# Fitting a nanobody to a nitroreductase surface

This site on an Actinomycetes nitroreductase posed a mixed chemical problem. Its helices carried charged side chains beside hydrophobic ones, and nearby strands and loops offered both nonpolar surface and backbone groups. A binder had to cover the greasy parts without leaving buried polar groups unpaired.

Target sequence: MGNVDFSERARSRYPGGRPTEEALGIQRRFMRVIERGLAPFAIVLETRGRTSGATRRVPLVMVRRRGIRYVVSMLGPDVGWVRNVHAADGRAAIIRRRREEVVLSEVPVPERPPILRRYLLIALGARPHMKVHWNSPLRDFERVAGDYPVFRVDRATP

Starting nanobody: QVQLVESGGGLVQAGGSLRLSCAASGSLLRFNEVGWYRQAPGKQREVVATSLFRGFTDYADSVKGRFTISRDNDKNTVDLQMNNLKPEDTADYYCRAIRFSFEPGFYSYWGQGTQVTVSS

Predicted complex (target, then binder):
């Protein structure tokens, strides 16, 4: 029995929706690559902790569709960065070589399916965690769209 | 799916050298990190050296200057040259390939391991 159960192994590293110390170490190494602009489709999302006020950083895939930028929570709404974004009324920053202040606006559920399908096309590690295949028809995405928050990313105006 | 097969472990005197090699059954290009981990008796597994996307490398402080990782994406190999070996380098060494998917993380493949024993 090799190590072929990718979905179960991937999920075991995020008990209760929080990364293990191993996952955090891997994330930190990869965030250094993202911050140097060396990882296509990737950004570091910076939020403020809702109780501590401490800066939090997570690596995310950012997809573009029809000129609009989006990020997705493939673990659902009960993750730290989503809760921090809601508590800050959508205020956050994205980092890729430079830091850009942004506002994240949650996309209504009916509008999510084409964004989620495009997300799965490029977010290869998300595939074991989601209940649809990247080449599934949009109607399959409609069935699961409520499970995965999607945020539109706009530059923050002064 | 990929299989990872390590070779090159063994018994060596302190101050000596070994070269570990990891051969992959498929393309390593689909992985963001390929590298070497080790586990000494009674200790947790730790990262030793990694070759990350676009040639970025990272080393544990305890091996910097002594170990060199090299990755050959055409041959689908990742090697660890270990010089000036010390008894504290004694461990089981594992090859690992990781695909990072961002939140919620990653998945990976491990090799079966190769034992390195450094005698004083």
């Amino acid at each position: 029995m090799g190590n072929v159960d990718f979905s179960e192994r991937a999920r075991s590293r995020y008990p209760g929706g929080r990364p293990t110390e191993e996952a955090l170490g891997i994330q930190r190494r990869f965030m250094r690559v993202i911050e140097r602009g060396l990882a296509p489709f990737a950004i570091v999302l910076e939020t403020r902790g809702r109780t501590s006020g401490a800066t939090r950083r997570v690596p995310l895939v950012m997809v573009r569709r029809r000129g609009i930028r989006y990020v997705v929570s493939m673990l659902g709404p009960d993750v730290g960065w989503v809760r921090n974004v809601h508590a800050a009324d959508g205020r956050a920053a994205i980092i890729r070589r430079r830091r850009e202040e942004v506002v994240l606006s949650e996309v209504p559920v009916p509008e999510r399916p084409p964004i989620l399908r495009r997300y799965l096309l490029i977010a290869l590690g998300a595939r074991p965690h989601m209940k649809v295949h990247w080449n599934s028809p949009l109607r399959d995405f409609e069935r699961v769209a409520g499970d995965y928050p999607v945020f539109r990313v706009d530059r923050a105006t002064p | 799916q990929v299989q990872l097969v390590e070779s090159g472990g063994g018994l060596v005197q302190a101050g000596g050298s070994l070269r570990l090699s990891c051969a992959a059954s498929g393309s390593l290009l689909r992985f963001n990190e390929v590298g070497w981990y080790r586990q000494a008796p009674g200790k947790q597994r730790e990262v030793v050296a990694t070759s990350l996307f676009r040639g970025f490398t990272d080393y544990a402080d305890s091996v910097k200057g002594r170990f060199t990782i090299s990755r050959d994406n055409d041959k689908n190999t990742v090697d660890l040259q270990m010089n000036n070996l010390k008894p504290e380098d004694t461990a089981d060494y594992y090859c690992r390939a990781i695909r990072f998917s961002f939140e919620p993380g990653f998945y990976s493949y491990w090799g079966q391991g190769t034992q390195v024993t450094v005698s004083s």

Nothing was assayed; all structures and effects on binding were model predictions. Numbering is sequential along each chain and follows no antibody scheme.

At the start, the binder's CDR2 loop lay over target V33, while its E33, Y37 and D58 met target R29 and R32. CDR3 reached from the target helix bearing I26 and F30 toward P59, W81 and H129.

## The CDR3 tip and the CDR2 edge

Trial 1 combined R54D and P104V. R54 had only grazed target L38, while P104 lay against target Y14, M74, L75 and H129, its backbone hydrogen-bonded to Y14. The variant was predicted to bind less avidly than the starting design. It had no reliable pose, so contacts could not show which change was responsible.

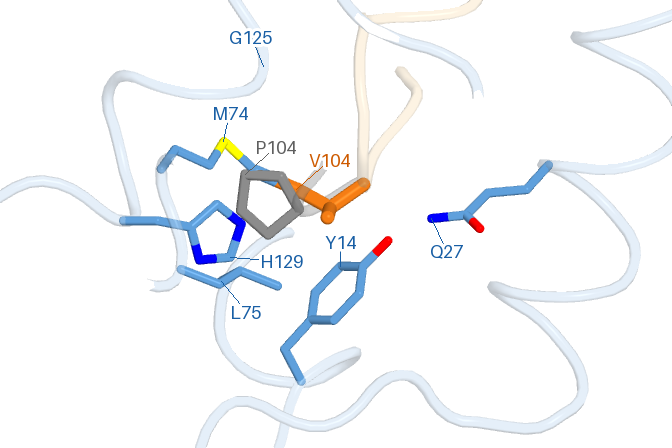
P104V near target Y14, M74, L75 and H129, with the old side chain gray, the new one orange and target residues blue. Each close-up shows one of several predicted models, with close polar atoms joined by dashes; the text follows the consensus of the predictions, so the two can differ.

Trial 2 made F102G, removing a CDR3 ring that touched target F30, A42, P59, L60 and V61. Here the change kept predicted binding steady and was not retained. Glycine only brushed the target, but contacts appeared elsewhere, including binder Y107 against target L124, and may have compensated.

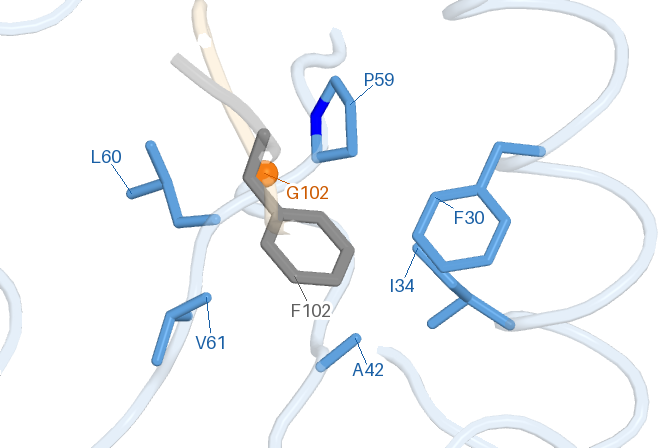
F102G beside target F30, A42, P59, L60 and V61.

Trial 3 made F56Y in CDR2, where phenylalanine rested on target V33 and R36. With F56Y, the binder was predicted to grip better, and it became the best design so far. Tyrosine kept both contacts, reached target L38 and hydrogen-bonded to R36. A ring with a polar tip probably suited this boundary between hydrophobic and charged surface.

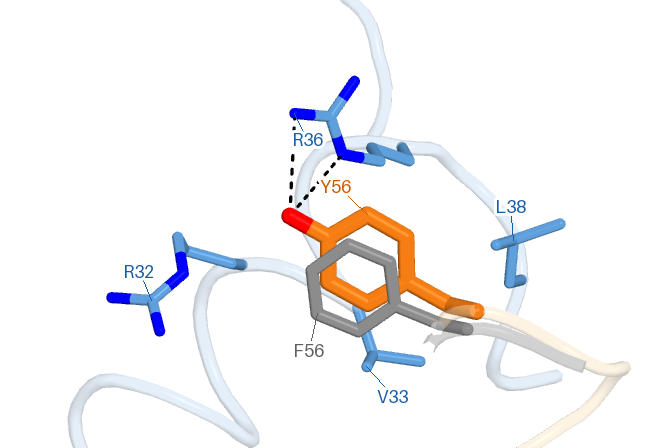
F56Y beside target R32, V33, R36 and L38.

## The arginine pair and the CDR3 base

Trial 4 paired D58N with S108L. D58 had formed a salt bridge with target R32, and S108 a backbone-to-backbone hydrogen bond with target D5. The variant was expected to bind far less avidly than the best design so far and could not be placed with confidence. Either the lost charge or the added bulk could have been responsible.

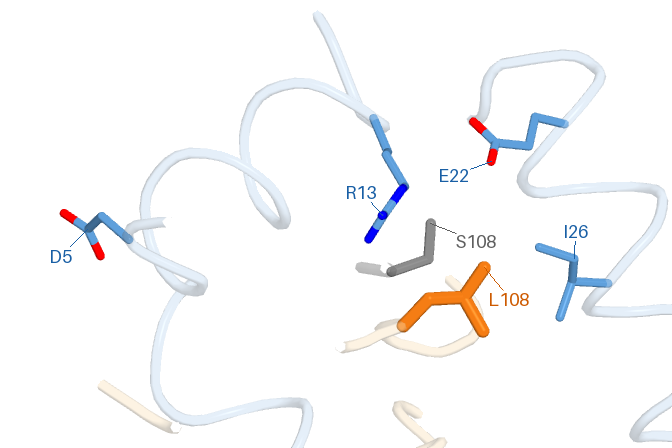
S108L near target D5, R13, E22 and I26.

Trial 5 combined E33D, shortening the CDR1 side chain that paired with target R29, and S108T, branching the residue bonded to target D5. Here the changes sharply lowered predicted binding, and no dependable pose emerged. Aspartate may have fallen short of the arginine, but this trial and the previous one both altered S108, so neither isolated a salt bridge.

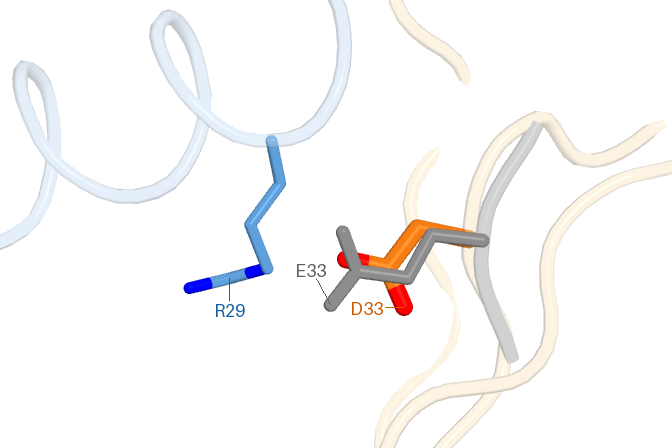
E33D beside target R29, with the variant laid onto the earlier design's pose.

## The CDR3 turn

Trial 6 made G105L at a position with no stable target contact. With leucine, the modelled binder gripped worse. L105 nevertheless lay against target H129, and binder Y107 gained a hydrogen bond to that histidine. These contacts did not explain the loss; the turn may have needed glycine's backbone freedom.

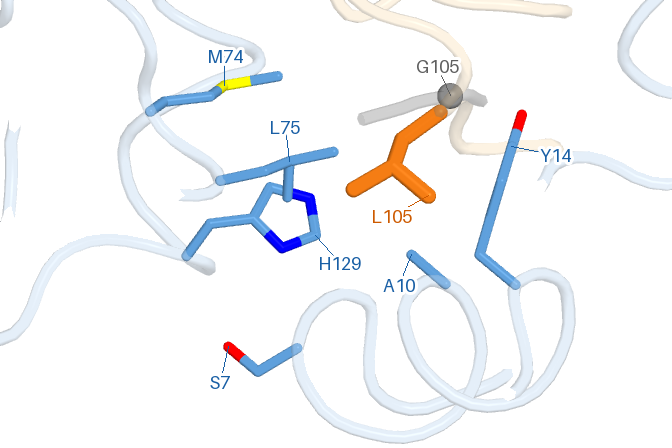
G105L near target Y14, M74, L75 and H129.

Trial 7 combined F102I and P104L. F102 still covered the target patch around F30 and P59, and P104 touched target M74 and H129. The variant was predicted to bind about as well as the best design so far and was set aside. Isoleucine retained target F30, P59 and L60, while leucine added target L75, apparently an even exchange of hydrophobic surfaces.

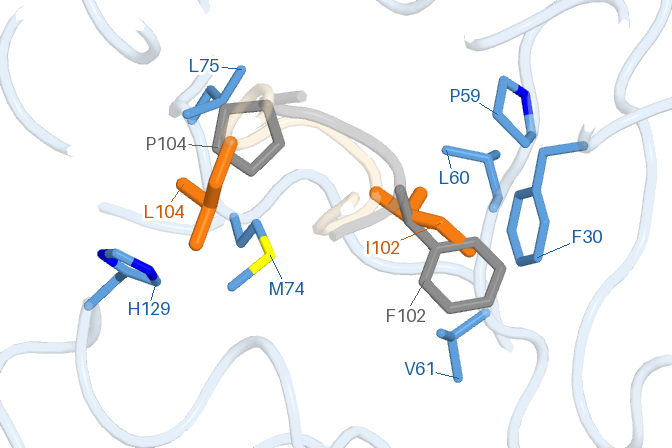
F102I and P104L among target F30, P59, L60, M74, L75 and H129.

Trial 8 paired N32D, at a CDR1 position then lacking a persistent contact, with P104G, removing the ring beside target M74 and H129. Here the changes raised predicted binding, and both were carried forward. D32 found no regular partner, but the G104 backbone hydrogen-bonded to target Q27. Binder S101 also bonded to target H129, and the E103 backbone to target P59. A more flexible turn may have settled better, although neither change was tested alone.

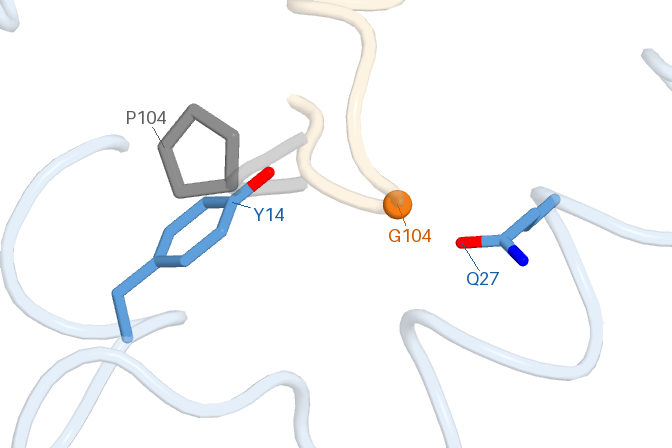
P104G near target Y14 and Q27, with the old binder laid onto the new pose.

## The aromatic flank of CDR3

Trial 9 made F106Y, where the ring met target R13, E22, A23 and I26. With F106Y, the computed grip was about the same, and the change was not adopted. Tyrosine kept these contacts except E22, and its hydroxyl seemed to add little.

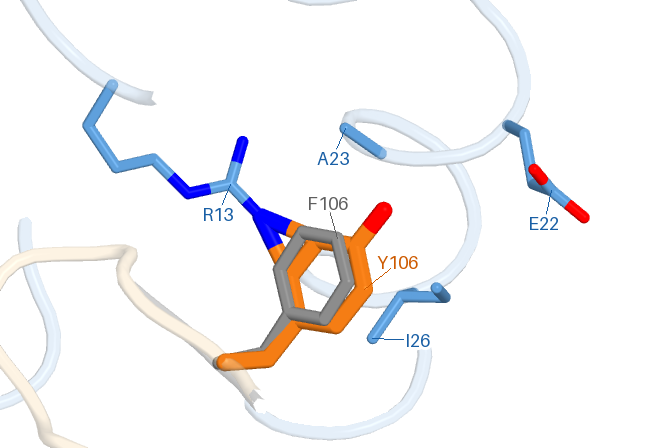
F106Y beside target R13, E22, A23 and I26.

Trial 10 repeated F106Y and added Y107D, replacing a ring that lay on target F6, G125 and P128. The variant was predicted to bind more avidly than the best design so far, and both changes were kept. D107 hydrogen-bonded to target H129, which binder S101 released, and Y106 rested on target A23 and I26. Binder F102 left target F30 and A42 for A126. Since F106Y alone had been neutral, the gain probably came from giving the histidine a short, acidic partner, at least alongside Y106.

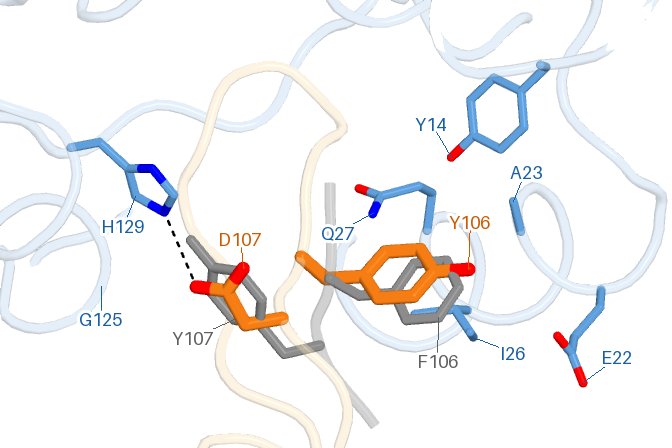
F106Y and Y107D near target A23, I26, G125 and H129.

## The helix facing CDR1 and CDR2

Trial 11 combined E33S and Y56H. E33 had paired with target R29, and Y56 had covered target V33, R36 and L38. Here the changes greatly lowered expected binding, leaving no trustworthy pose. Serine could not form a salt bridge and histidine offered less hydrophobic surface, so either might have contributed.

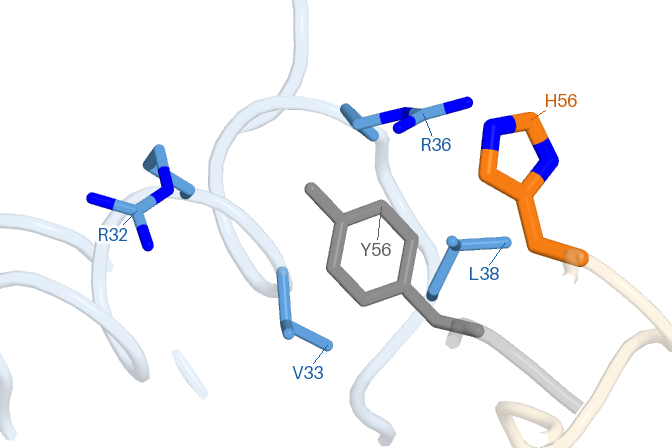
Y56H near target R32, V33, R36 and L38.

## The W81 pocket and the neighbouring helix

Trial 12 made E103G. The glutamate had nestled among target V58, L60, S73, L75 and W81, hydrogen-bonding to S73, W81 and the backbones of M74 and P59. With glycine, the binder was predicted to grip worse. The pose shifted, and position 103 kept only its backbone bond to target P59. Glutamate had probably anchored the loop through both its carbon stem and its carboxylate.

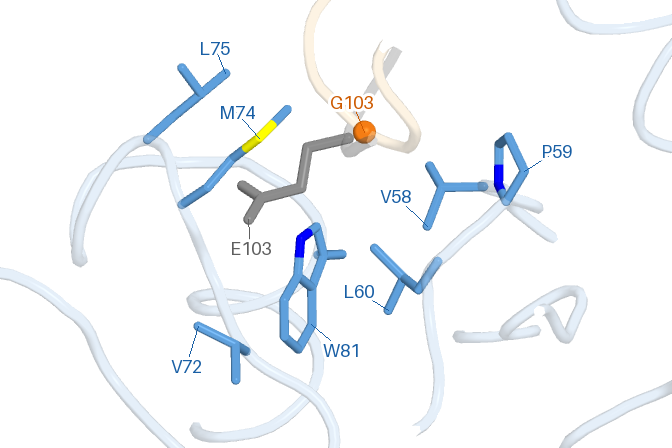
E103G among target V58, P59, L60, M74, L75 and W81.

Trial 13 made the same E103G truncation together with F100L, replacing a ring that spanned target I26 and F30. The variant was expected to bind less avidly than the best design so far. The pose moved again, L100 touched only target F30, and binder G104 lost its bond to target Q27. Because E103G alone had been unfavorable, leucine's share remained unclear.

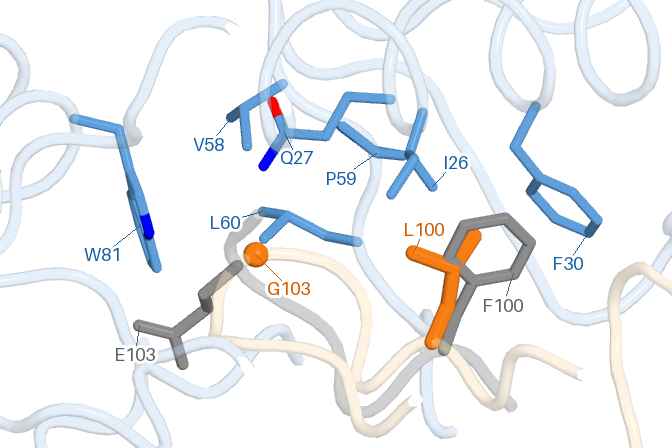
E103G and F100L near target I26, F30, P59, L60 and W81.

Trial 14 paired F100L with R30G, at a CDR1 position that had no lasting target contact. Here the changes lowered computed binding. Leucine again kept target F30 and lost I26, suggesting that it was too small to span both. An indirect effect of R30G could not be excluded.

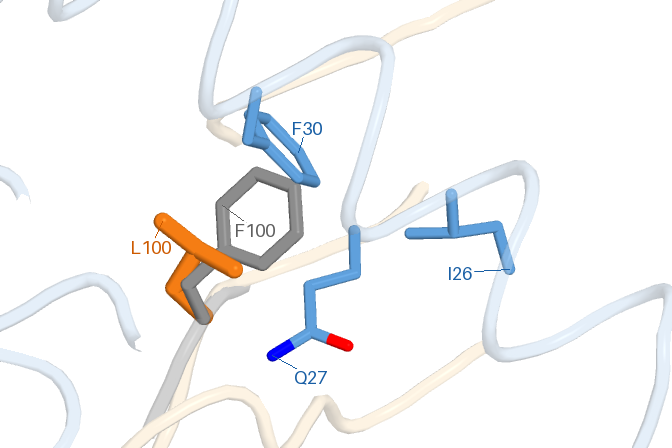
F100L beside target I26, Q27 and F30.

Trial 15 combined R99N and E103R. R99 had leaned on target G125, and E103 had occupied the pocket by target W81. With these changes, the predicted grip was far worse, and the pose was uncertain. Arginine, longer and unable to accept glutamate's side-chain hydrogen bonds, plausibly fitted poorly, though R99N may also have mattered.

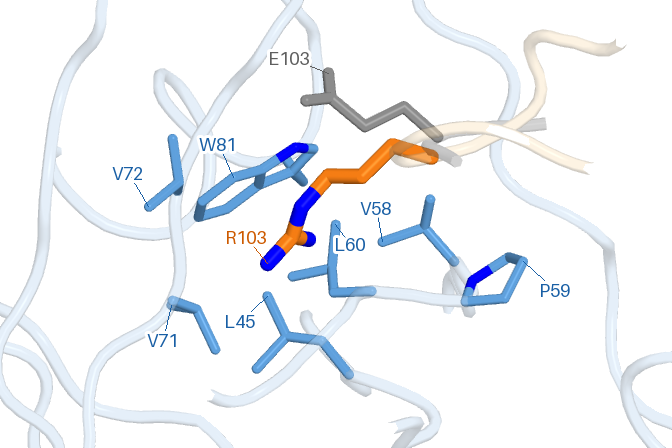
E103R near target V58, P59, L60 and W81, with the variant laid onto the earlier design's pose.

## The hydrophobic stripe from I26 to L38

Trial 16 made F100Q and F102I. F100 had covered target I26 and F30, while F102 touched target A126. The variant was predicted to bind far less avidly than the best design so far. In a shifted pose, Q100 kept only target F30, I102 met target F30, P59 and L60, and binder E103 lost its packing against target W81. A polar amide on hydrophobic surface was the likelier cause, since F102I had been tolerated in trial 7, albeit in another background.

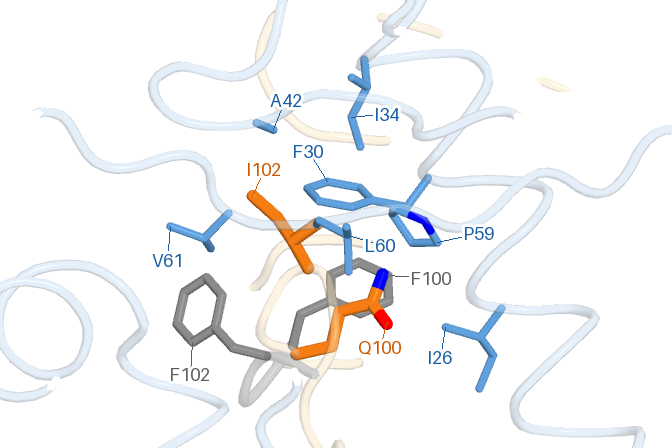
F102I and F100Q near target I26, F30, P59 and L60, with the old binder laid onto the new pose.

Trial 17 combined Y56E, removing the ring over target V33, R36 and L38, with F102V, shrinking the residue against target A126. Here the changes steeply lowered modelled binding. E56 formed a salt bridge with target R36 and V102 touched target M74, but binder Y37 lost its hydrogen bond to target R29. The new charge pair probably could not replace the aromatic cover, though valine's effect was not separated.

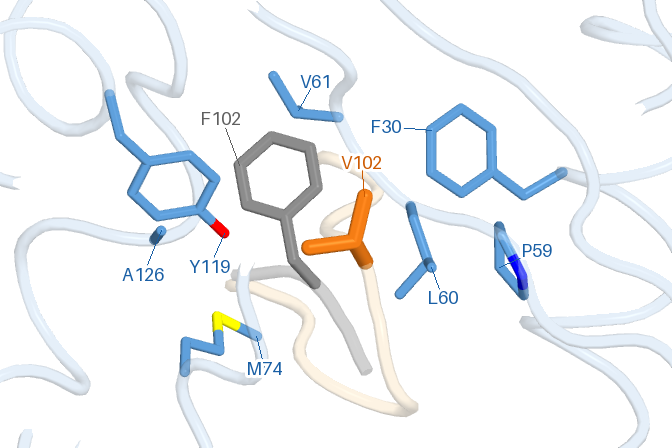
F102V near target F30, P59, M74 and A126.

## The whole interface

The best design overall came from trial 10 and carried N32D, F56Y, P104G, F106Y and Y107D. It was predicted to bind far better than the start, with moderate confidence in its modelled interface.

Final nanobody: QVQLVESGGGLVQAGGSLRLSCAASGSLLRFDEVGWYRQAPGKQREVVATSLFRGYTDYADSVKGRFTISRDNDKNTVDLQMNNLKPEDTADYYCRAIRFSFEGGYDSYWGQGTQVTVSS

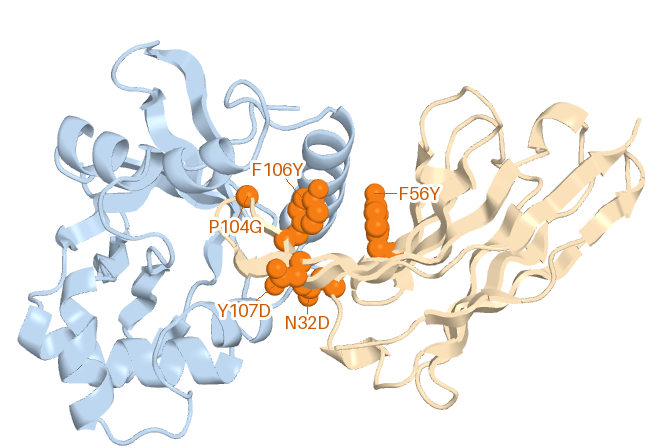
The final complex, with the target pale blue, the binder pale orange and side chains that differ from the start as orange spheres.

The predictions favored aromatic cover along the hydrophobic stripe, with binder F100 over target I26 and F30, and binder Y56 over target V33, R36 and L38. They also favored acidic side chains with specific partners: binder E103 at target S73 and W81, and binder D107 at target H129. Salt bridges from binder E33, D58 and R96 to target R29, R32 and E22, respectively, persisted in the final design, although none was tested alone.

In the binder's turn, glycine was preferred to leucine at 105, and glycine at 104 accompanied a gain. Position 102 tolerated losing its ring in the starting design, and 106 accepted either phenylalanine or tyrosine. The predictions argued against stripping the side chain from 103 and, on the weaker evidence of paired changes, against making it basic, replacing the rings at 56 and 100 with smaller or charged groups, or disturbing E33, D58 and S108. An added contact or salt bridge did not by itself ensure better predicted binding.